Substitutions in a nanobody against an iron-sulfur cluster biogenesis protein

The target is a bacterial protein containing an FeS cluster biogenesis domain.

Target sequence: MLEITKTAVRQFKKLLTNSEVKDGVIRIYASGGGCCPSYGIDVLKEGLKGDKLIEKDGIKIYVEPPVFYGLKNGKISYSYLKKGFNVKQPSCC

Starting nanobody: QVQLVESGGGLVQPGRSLRLSCAASGYNFHFLKMAWYRQAPGKQRELVASIYSYGNTDYADSVKGRFTISRDNGKNTVYLQMNSLKPEDTAVYYCNVGGGAYWGQGTQVTVSS

Backbone model:
Amino acid sequence: MLEITKTAVRQFKKLLTNSEVKDGVIRIYASGGGCCPSYGIDVLKEGLKGDKLIEKDGIKIYVEPPVFYGLKNGKISYSYLKKGFNVKQPSCC
Amino acid sequence: QVQLVESGGGLVQPGRSLRLSCAASGYNFHFLKMAWYRQAPGKQRELVASIYSYGNTDYADSVKGRFTISRDNGKNTVYLQMNSLKPEDTAVYYCNVGGGAYWGQGTQVTVSS
Repeated sequence: MLEITKTAVRQFKKLLTNSEVKDGVIRIYASGGGCCPSYGIDVLKEGLKGDKLIEKDGIKIYVEPPVFYGLKNGKISYSYLKKGFNVKQPSCC
Repeated sequence: QVQLVESGGGLVQPGRSLRLSCAASGYNFHFLKMAWYRQAPGKQRELVASIYSYGNTDYADSVKGRFTISRDNGKNTVYLQMNSLKPEDTAVYYCNVGGGAYWGQGTQVTVSS
């Protein structure tokens, strides 16, 4: 199951609070074919058709189905050292 | 401390080019969408171009074919190459990250003969 850490959720809340999108949601998606897709994080008004919804600590996080199932045992976190989000995959090429 | 600093604005004649830069510090925007907005006097701020973390781009119809957005994740920077500038492109251009979560201070672009 994809893990979204408390540090990541805290940073998602900051993105939502600072955003001009009222009552916004977080969307996590992937692009790029092949073994190691690229990941993105957006603030949107609503999730897209088919997205999987994760509600955590009062926010809505929509996850694109390939990410939701493809990052099984993966982790999304925030690194205060790197000052950015981190996506850990179990295995990549 | 998150900071977005725009540069590259100025006064140019119609038909000329400018390249805007926006450098980010205090936050690594690798996974986030970056965008340029602009606001002319008396008008609402409008999206000019956006670029996703994986490189896909969207443009306002008014700038398609003339403006190019790009990003350098290694430098935590987004660019806007503005070619064939017109007087109606005159505005303050703002860098934005995270769907409106972080904004720069703006850089003035004036296109006038």

The site spans a helix bearing target Leu15 and Asn18, the following loop, and strands that include Tyr29, Tyr39 to Leu44, and Phe85. Numbering runs sequentially along each chain, not by an antibody scheme.

All structures and binding outcomes here are computed, not measured. Each variant is compared with the reference, the best design so far. Substituted residues are always the binder's, and the partners they contact are the target's.

Q: In CDR1, Phe31 lies against target Tyr39, Ile41, Phe85 and Val87. In CDR2, Tyr54 meets target Tyr29 and Ser31. What happens with leucine in place of Phe31 and phenylalanine in place of Tyr54?

A: Predicted binding is about the same, so the reference stays. Leu31 keeps Ile41 and Phe85, and Phe54 keeps both partners, suggesting that the tyrosine hydroxyl adds little.

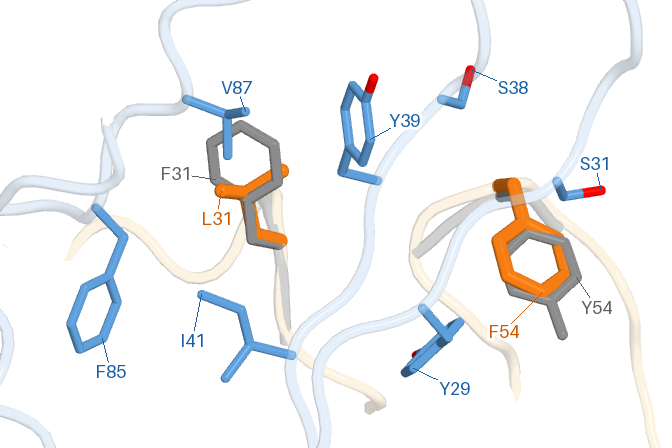
Leucine at 31 and phenylalanine at 54 near target Tyr29, Ile41 and Phe85, with old side chains gray, new ones orange and target residues blue. Here and below, any dashes link polar atoms that lie close in one sampled model; only those that persist from model to model count as bonds in the text.

Q: Lys33 grazes target Ile41 and Asp42, and Ala101 in CDR3 contacts Leu15 and Asn18. What about serine in place of Phe31, asparagine in place of Lys33 and isoleucine in place of Ala101?

A: The modelled interaction gets much weaker, and no reliable pose emerges. Serine probably leaves the hydrophobic patch around Phe85 uncovered, though any of the three could contribute.

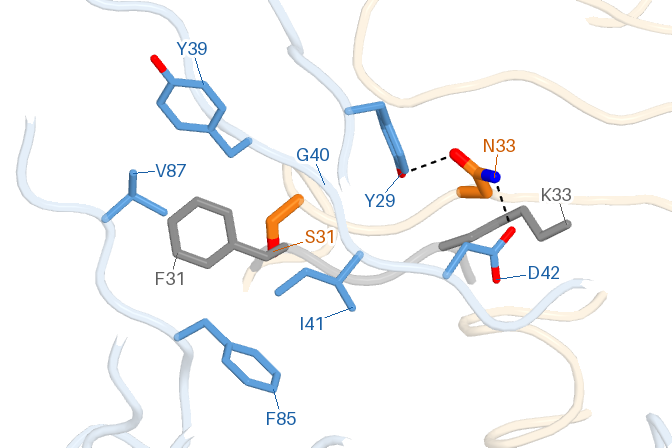
Serine at 31 and asparagine at 33 near target Ile41, Asp42 and Phe85.

Q: Ser53 hydrogen-bonds to the target Tyr39 backbone, and the Gly99 backbone to Ser19. How does threonine in place of Ser53 fare, with aspartate in place of Gly99?

A: This pair is predicted to weaken binding greatly, leaving the pose uncertain. Aspartate may crowd CDR3 or repel nearby target Glu20.

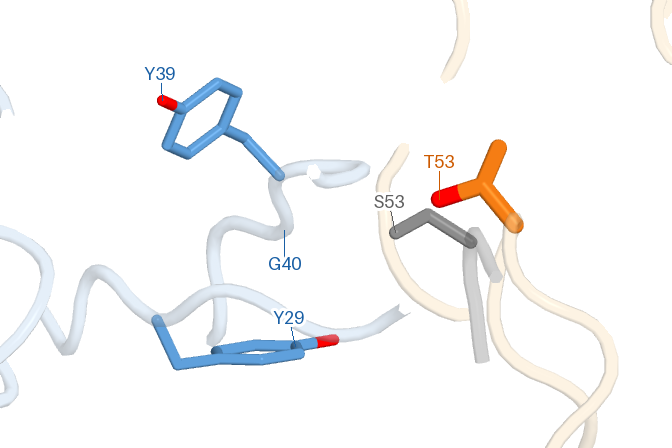
Threonine at 53, overlaid on the earlier pose, near target Tyr29, Tyr39 and Gly40.

Q: Gly98 only brushes target Val43, while Phe31 covers its hydrophobic patch. What follows from isoleucine in place of Phe31 and aspartate in place of Gly98?

A: Predicted binding falls sharply, with no dependable pose. Since leucine was tolerated at 31, either isoleucine's branching or the new charge at 98 may be responsible.

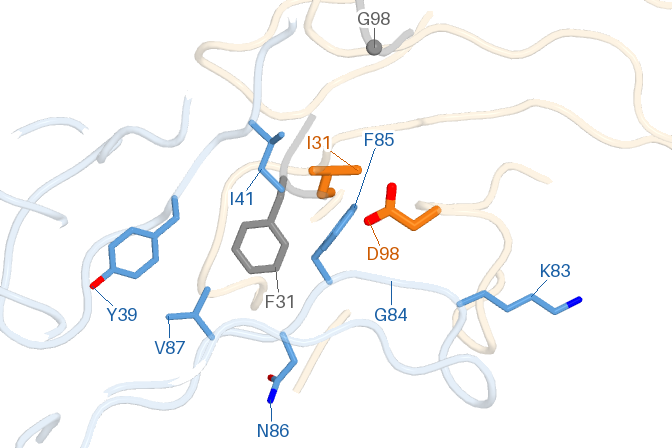
Isoleucine at 31 and aspartate at 98, with target Tyr39, Ile41 and Phe85.

Q: Tyr54 rests on target Tyr29 and Ser31, Gly100 skims Asn18 to Glu20, and Tyr102 touches Leu15. What about tryptophan in place of Tyr54, tyrosine in place of Gly100 and phenylalanine in place of Tyr102?

A: The variant is predicted to boost binding greatly and becomes the reference. Trp54 adds target Ala30, Ser38 and Tyr39, and Phe102 adds Asn18. Tyr100 lies against Glu20, Val21 and Val43 to Lys45, and the backbones of binder residues 98 and 100 hydrogen-bond with Val43. Broader packing and backbone pairing plausibly share the credit.

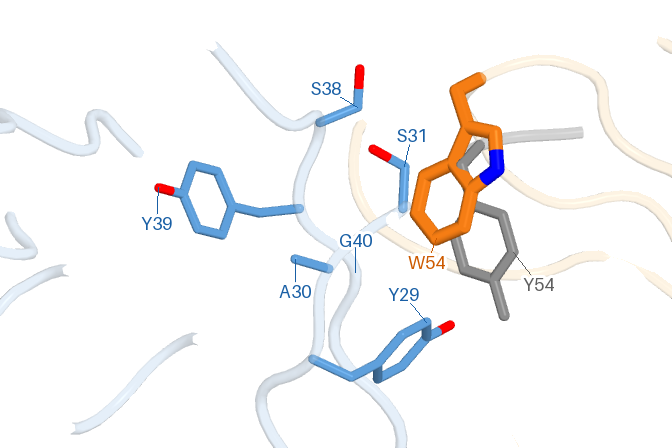
Tryptophan at 54 near target Tyr29, Ala30, Ser31, Ser38 and Tyr39.

Q: Trp54 now spans the target surface around Tyr29 and Ser38, and Gly98 pairs with the Val43 backbone. What do histidine in place of Trp54 and phenylalanine in place of Gly98 do?

A: They are predicted to diminish binding severely, and the binder finds no convincing placement. Histidine offers less surface, and a bulky ring at 98 may obstruct the backbone pairing.

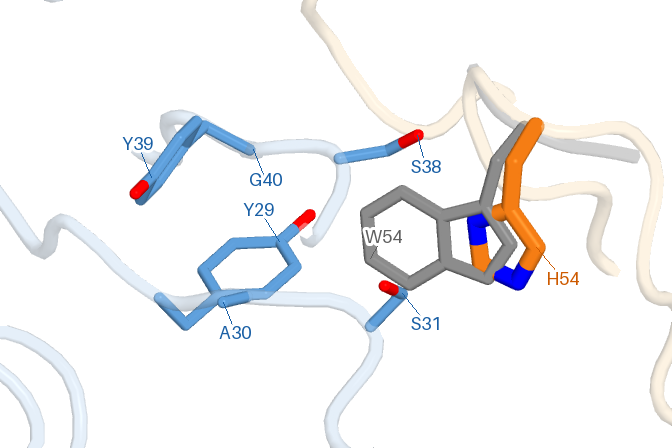
Histidine at 54, overlaid on the earlier pose, near target Tyr29, Ser38 and Tyr39.

Q: Tyr27 contacts target Gln11 and Leu15, Phe31 the Phe85 patch, and Phe102 Leu15 and Asn18. How do valine in place of Tyr27, tyrosine in place of Phe31 and aspartate in place of Phe102 fare?

A: The modelled interaction gets far weaker, without a trustworthy pose. Burying a hydroxyl at 31 or setting a charge against Leu15 could each be costly.

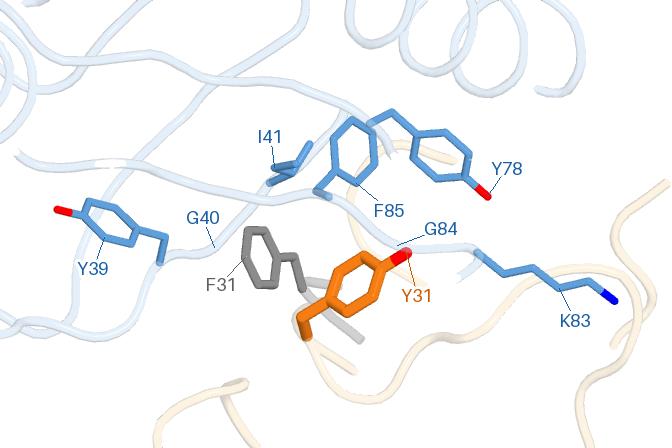
Tyrosine at 31, overlaid on the earlier pose, near target Tyr39, Ile41 and Phe85.

Q: Leu32 contacts target Leu15 and Ile41, and Tyr100 covers Val21, Val43 and their neighbours. What happens with valine in place of Leu32 and aspartate in place of Tyr100?

A: Binding is predicted to weaken greatly. The pose shifts, Val32 hardly reaches its partners, and binder Phe31 loses packing against Tyr39 and Ile41. Asp100 hydrogen-bonds to the Lys45 backbone but leaves Val21. Lost hydrophobic contact is the likely cost.

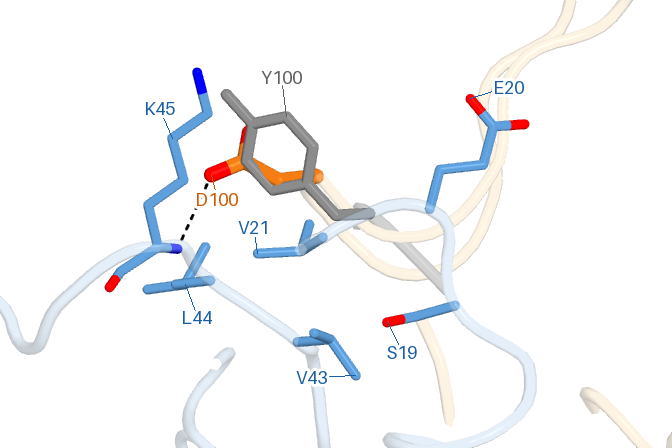
Aspartate at 100 near target Val21, Val43, Leu44 and Lys45.

Q: Lys33 now forms a salt bridge with target Asp42, and Ser53 bonds to the Tyr39 backbone. What about arginine in place of Lys33 and tryptophan in place of Ser53?

A: The pair is predicted to strengthen binding and is carried forward. Arg33 keeps the salt bridge and also lies against Asp42, while Trp53 only grazes Tyr39. Arginine's broad charged group seems the likelier contributor, though it is not tested alone.

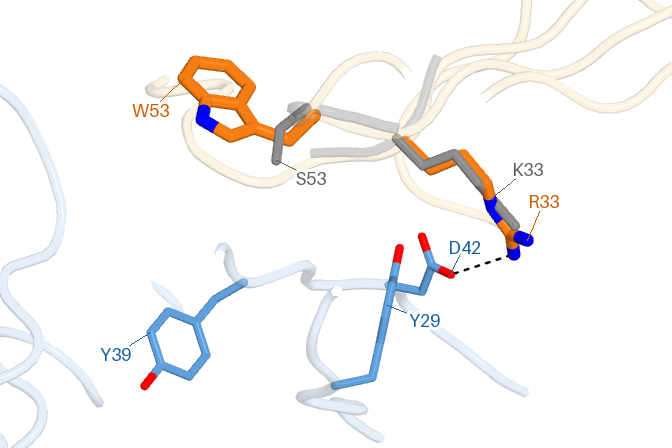
Arginine at 33 and tryptophan at 53 near target Tyr29, Tyr39 and Asp42.

Q: Tyr27 touches target Gln11, Lys14 and Leu15, His30 meets Gly84 and Phe85, and Tyr100 covers Val21 and Val43 to Lys45. What follows from arginine in place of Tyr27, lysine in place of His30 and phenylalanine in place of Tyr100?

A: The modelled interaction gets weaker. Phe100 keeps those contacts, but Arg27 leaves Leu15 and Lys30 loses histidine's hydrogen bond to the Phe85 backbone. This points toward the CDR1 substitutions, which also add positive charge near target Lys83.

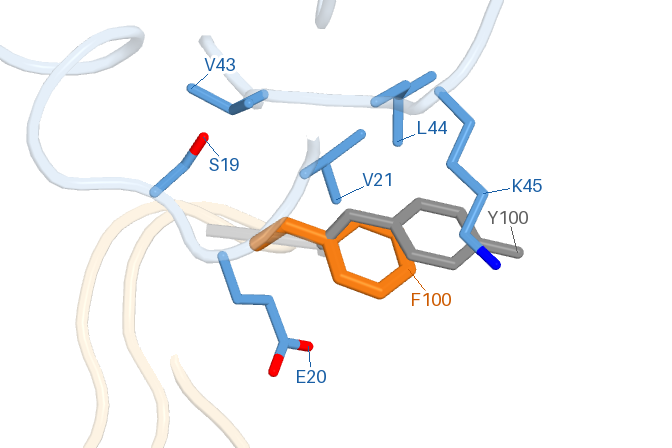
Phenylalanine at 100 near target Glu20, Val21, Val43 and Leu44.

Q: Trp54 covers the target from Tyr29 to Ser31 and at Ser38 and Tyr39, and Ala101 touches Leu15 and Val43. How do tyrosine in place of Trp54 and glycine in place of Ala101 fare?

A: Predicted binding drops steeply, and the pose cannot be trusted. Both remove nonpolar surface, and glycine may also loosen CDR3.

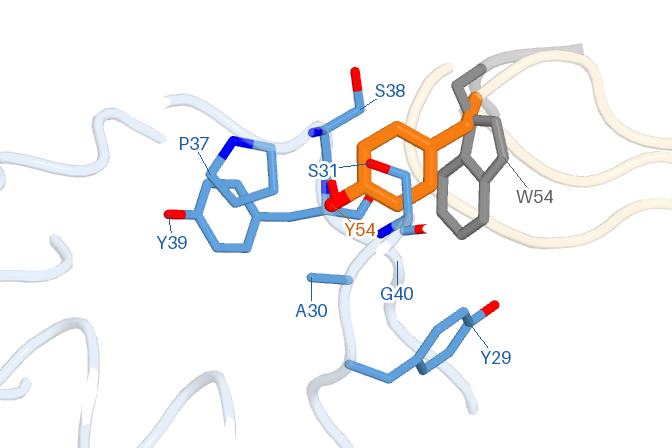
Tyrosine at 54, overlaid on the earlier pose, near target Tyr29, Ser38 and Tyr39.

Q: Phe31 sits among target Tyr39, Gly40, Ile41, Phe85 and Val87. What does tryptophan in place of Phe31 do?

A: It is predicted to boost binding, giving a new reference. Trp31 keeps these partners and its backbone bond with Ile41, and also reaches Ile76. This lone substitution earns the credit, probably by filling the hydrophobic pocket more completely.

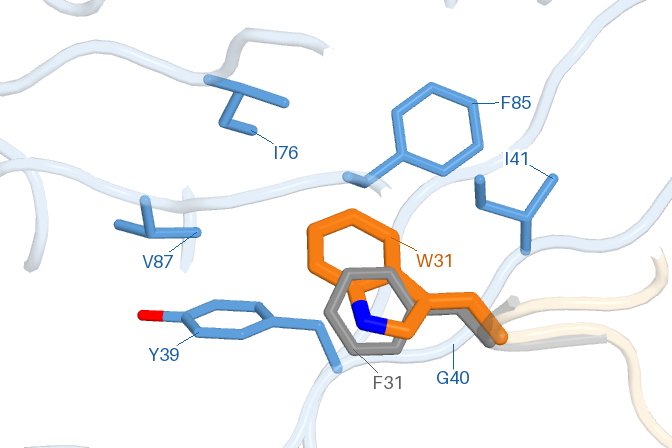
Tryptophan at 31 among target Tyr39, Ile41, Ile76, Phe85 and Val87.

Q: Tyr27 contacts target Gln11, Lys14 and Leu15, and Phe102 contacts Leu15, Asn18 and Ser19. What about valine in place of Tyr27 and tryptophan in place of Phe102?

A: The modelled interaction is essentially unchanged, and the reference stands. Val27 nearly leaves the target, while Trp102 adds a hydrogen bond to the Asn18 backbone. Either the effects cancel or Tyr27 matters little.

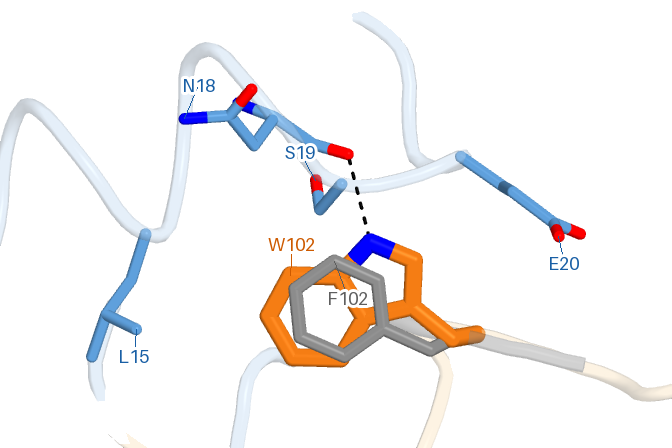
Tryptophan at 102 near target Leu15, Asn18 and Ser19.

Q: With Trp54 against target Tyr29 and its neighbours, and Phe102 by Leu15, what happens with tyrosine in place of each?

A: The variant is predicted to diminish binding greatly. Tyr54 retains only Ser38, and Tyr102 loses Ser19. The larger loss of contact at 54 is the likelier cause.

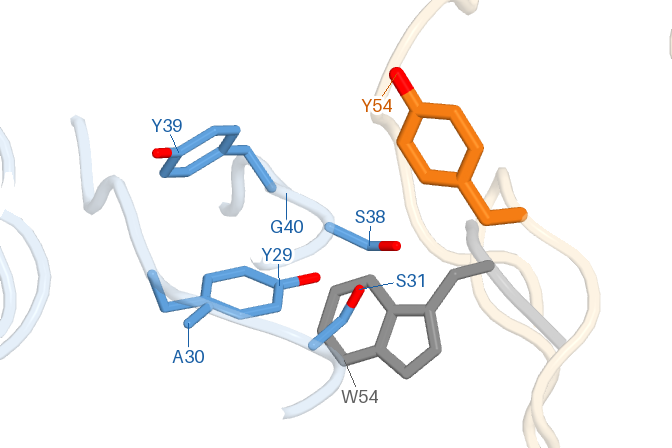
Tyrosine at 54 near target Tyr29, Ser31, Ser38 and Tyr39.

Q: Arg33 pairs with target Asp42, Trp53 grazes Tyr39, and Tyr100 covers Val21 and Val43 to Lys45. What follows from lysine in place of Arg33, asparagine in place of Trp53 and glycine in place of Tyr100?

A: Binding is predicted to weaken. Lys33 makes no salt bridge here, and Gly100 keeps only its backbone bond with Val43. Asn53 bonds to the Tyr39 backbone, apparently too little to compensate.

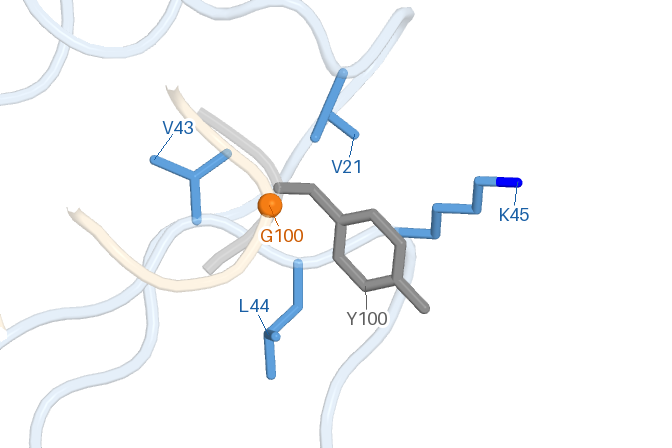
Glycine at 100 near target Val21, Val43, Leu44 and Lys45.

Q: Trp54, Tyr100 and Phe102 lie against target Tyr29, Val21 and Leu15 respectively. How do asparagine in place of Trp54, aspartate in place of Tyr100 and tyrosine in place of Phe102 fare?

A: The modelled interaction gets weaker. Asn54 touches only Ser38, and Asp100 loses packing against Val43 and Lys45, while Tyr102 bonds to the Leu15 backbone. Reduced packing probably hurts, but the contacts do not explain why this loss is milder than with tyrosines at 54 and 102.

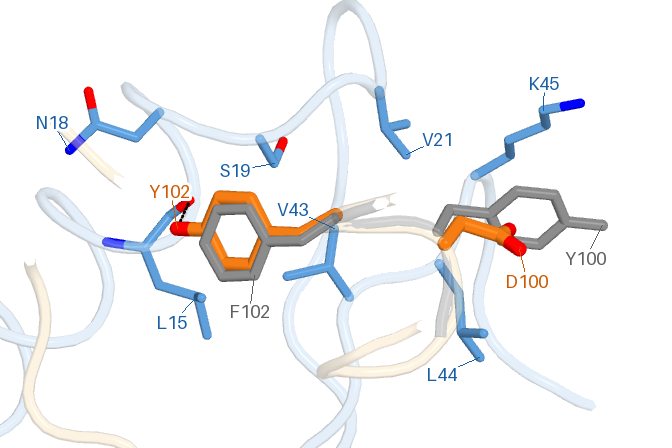
Aspartate at 100 and tyrosine at 102 near target Leu15, Asn18, Val21 and Leu44.

Q: Tyr27 lies along the target helix at Lys14 and Leu15, and Tyr100 against Val21 and Val43 to Lys45. What about glutamine in place of Tyr27 and leucine in place of Tyr100?

A: These substitutions are predicted to strengthen binding, and both enter the reference. Gln27 trades its helix packing for a hydrogen bond to Asn18. Leu100 keeps Val21, Leu44, Lys45 and the Val43 backbone bond, suggesting that this nonpolar surface needs no aromatic ring.

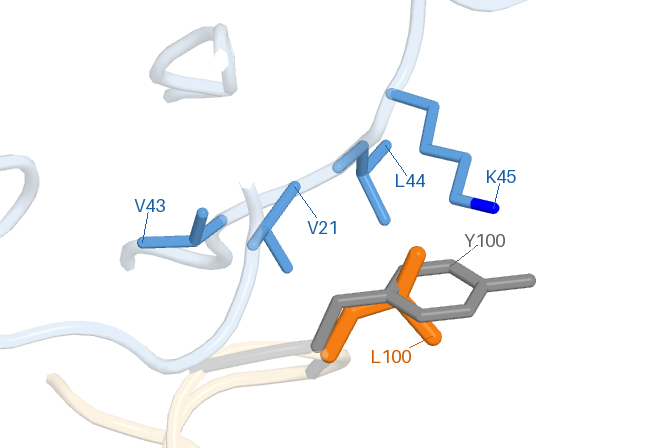
Leucine at 100 near target Val21, Val43, Leu44 and Lys45.

Q: Asn28 hydrogen-bonds to target Tyr78 and the Lys83 backbone, and Ala101 sits by Ser19, Glu20 and Val43. What do tryptophan in place of Asn28 and lysine in place of Ala101 do?

A: Predicted binding is much weaker. The pose shifts, with Trp28 at Lys14 and Leu15 and Lys101 at Asn18, and binder Gly98 and Gly99 lose their bonds to Val43 and Asp42. The larger side chains probably do not fit the former arrangement.

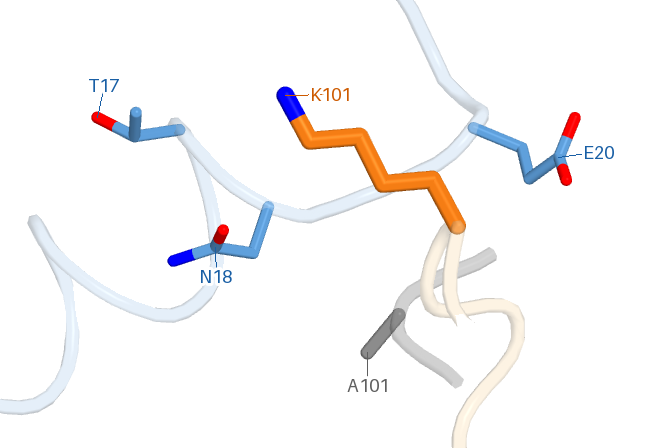
Lysine at 101, with the old binder overlaid on the new pose, near target Thr17, Asn18 and Glu20.

Q: Trp31 reaches target Ile76, Trp54 covers Tyr29, and Leu100 meets Val21 and Leu44. What happens with phenylalanine in place of Trp31, tyrosine in place of Trp54 and serine in place of Leu100?

A: The modelled interaction gets far weaker, and no credible pose remains. Shrinking all three side chains likely removes too much packing.

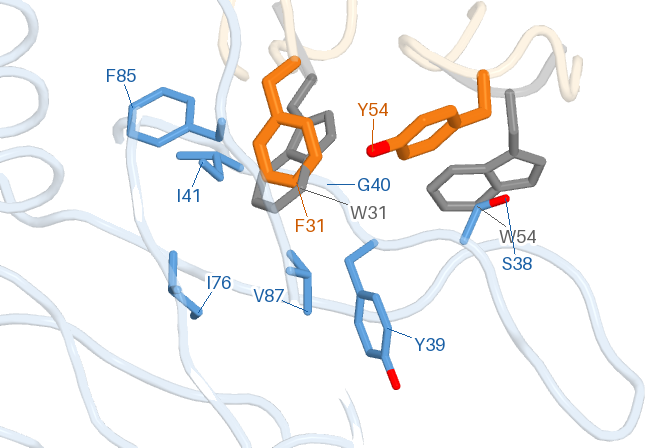
Phenylalanine at 31 and tyrosine at 54 near target Ser38, Tyr39, Ile76 and Phe85.

The best design overall carries Gln27, Trp31, Arg33, Trp53, Trp54, Leu100 and Phe102. It has a confidently modelled interface and is predicted to bind far more strongly than the starting nanobody.

Final sequence: QVQLVESGGGLVQPGRSLRLSCAASGQNFHWLRMAWYRQAPGKQRELVASIYWWGNTDYADSVKGRFTISRDNGKNTVYLQMNSLKPEDTAVYYCNVGGLAFWGQGTQVTVSS

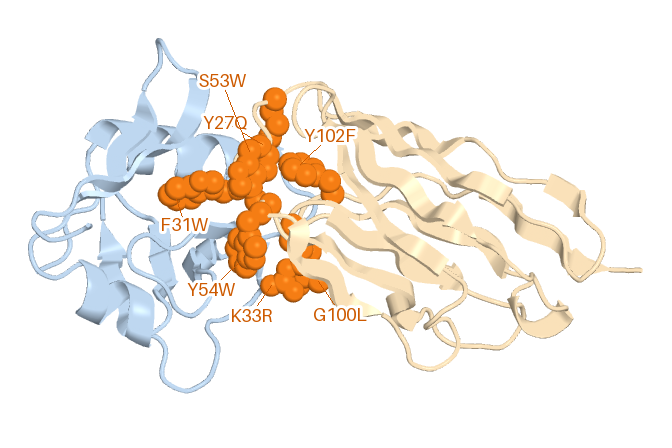
The final complex, with the target pale blue, the binder pale orange and side chains that differ from the start as orange spheres.

The predictions favor tryptophan at binder position 31, filling the pocket lined by target Ile41, Ile76 and Phe85, and at 54, spread over Tyr29, Ser38 and Tyr39. They also favor leucine at 100 against Val21 and Leu44, an aromatic ring at 102 beside Leu15, and arginine at 33 facing Asp42. Binder Asn28 and His30 supply hydrogen bonds, Leu32 adds hydrophobic contact, and Gly98, Gly99 and Ala101 appear to let CDR3 lie close to the target backbone. They disfavor variants with aspartate in CDR3, bulk at 28, 98 or 101, or smaller replacements for Leu32 and Trp54. Only Trp31 is tested alone, so the other preferences are inferred from combined substitutions.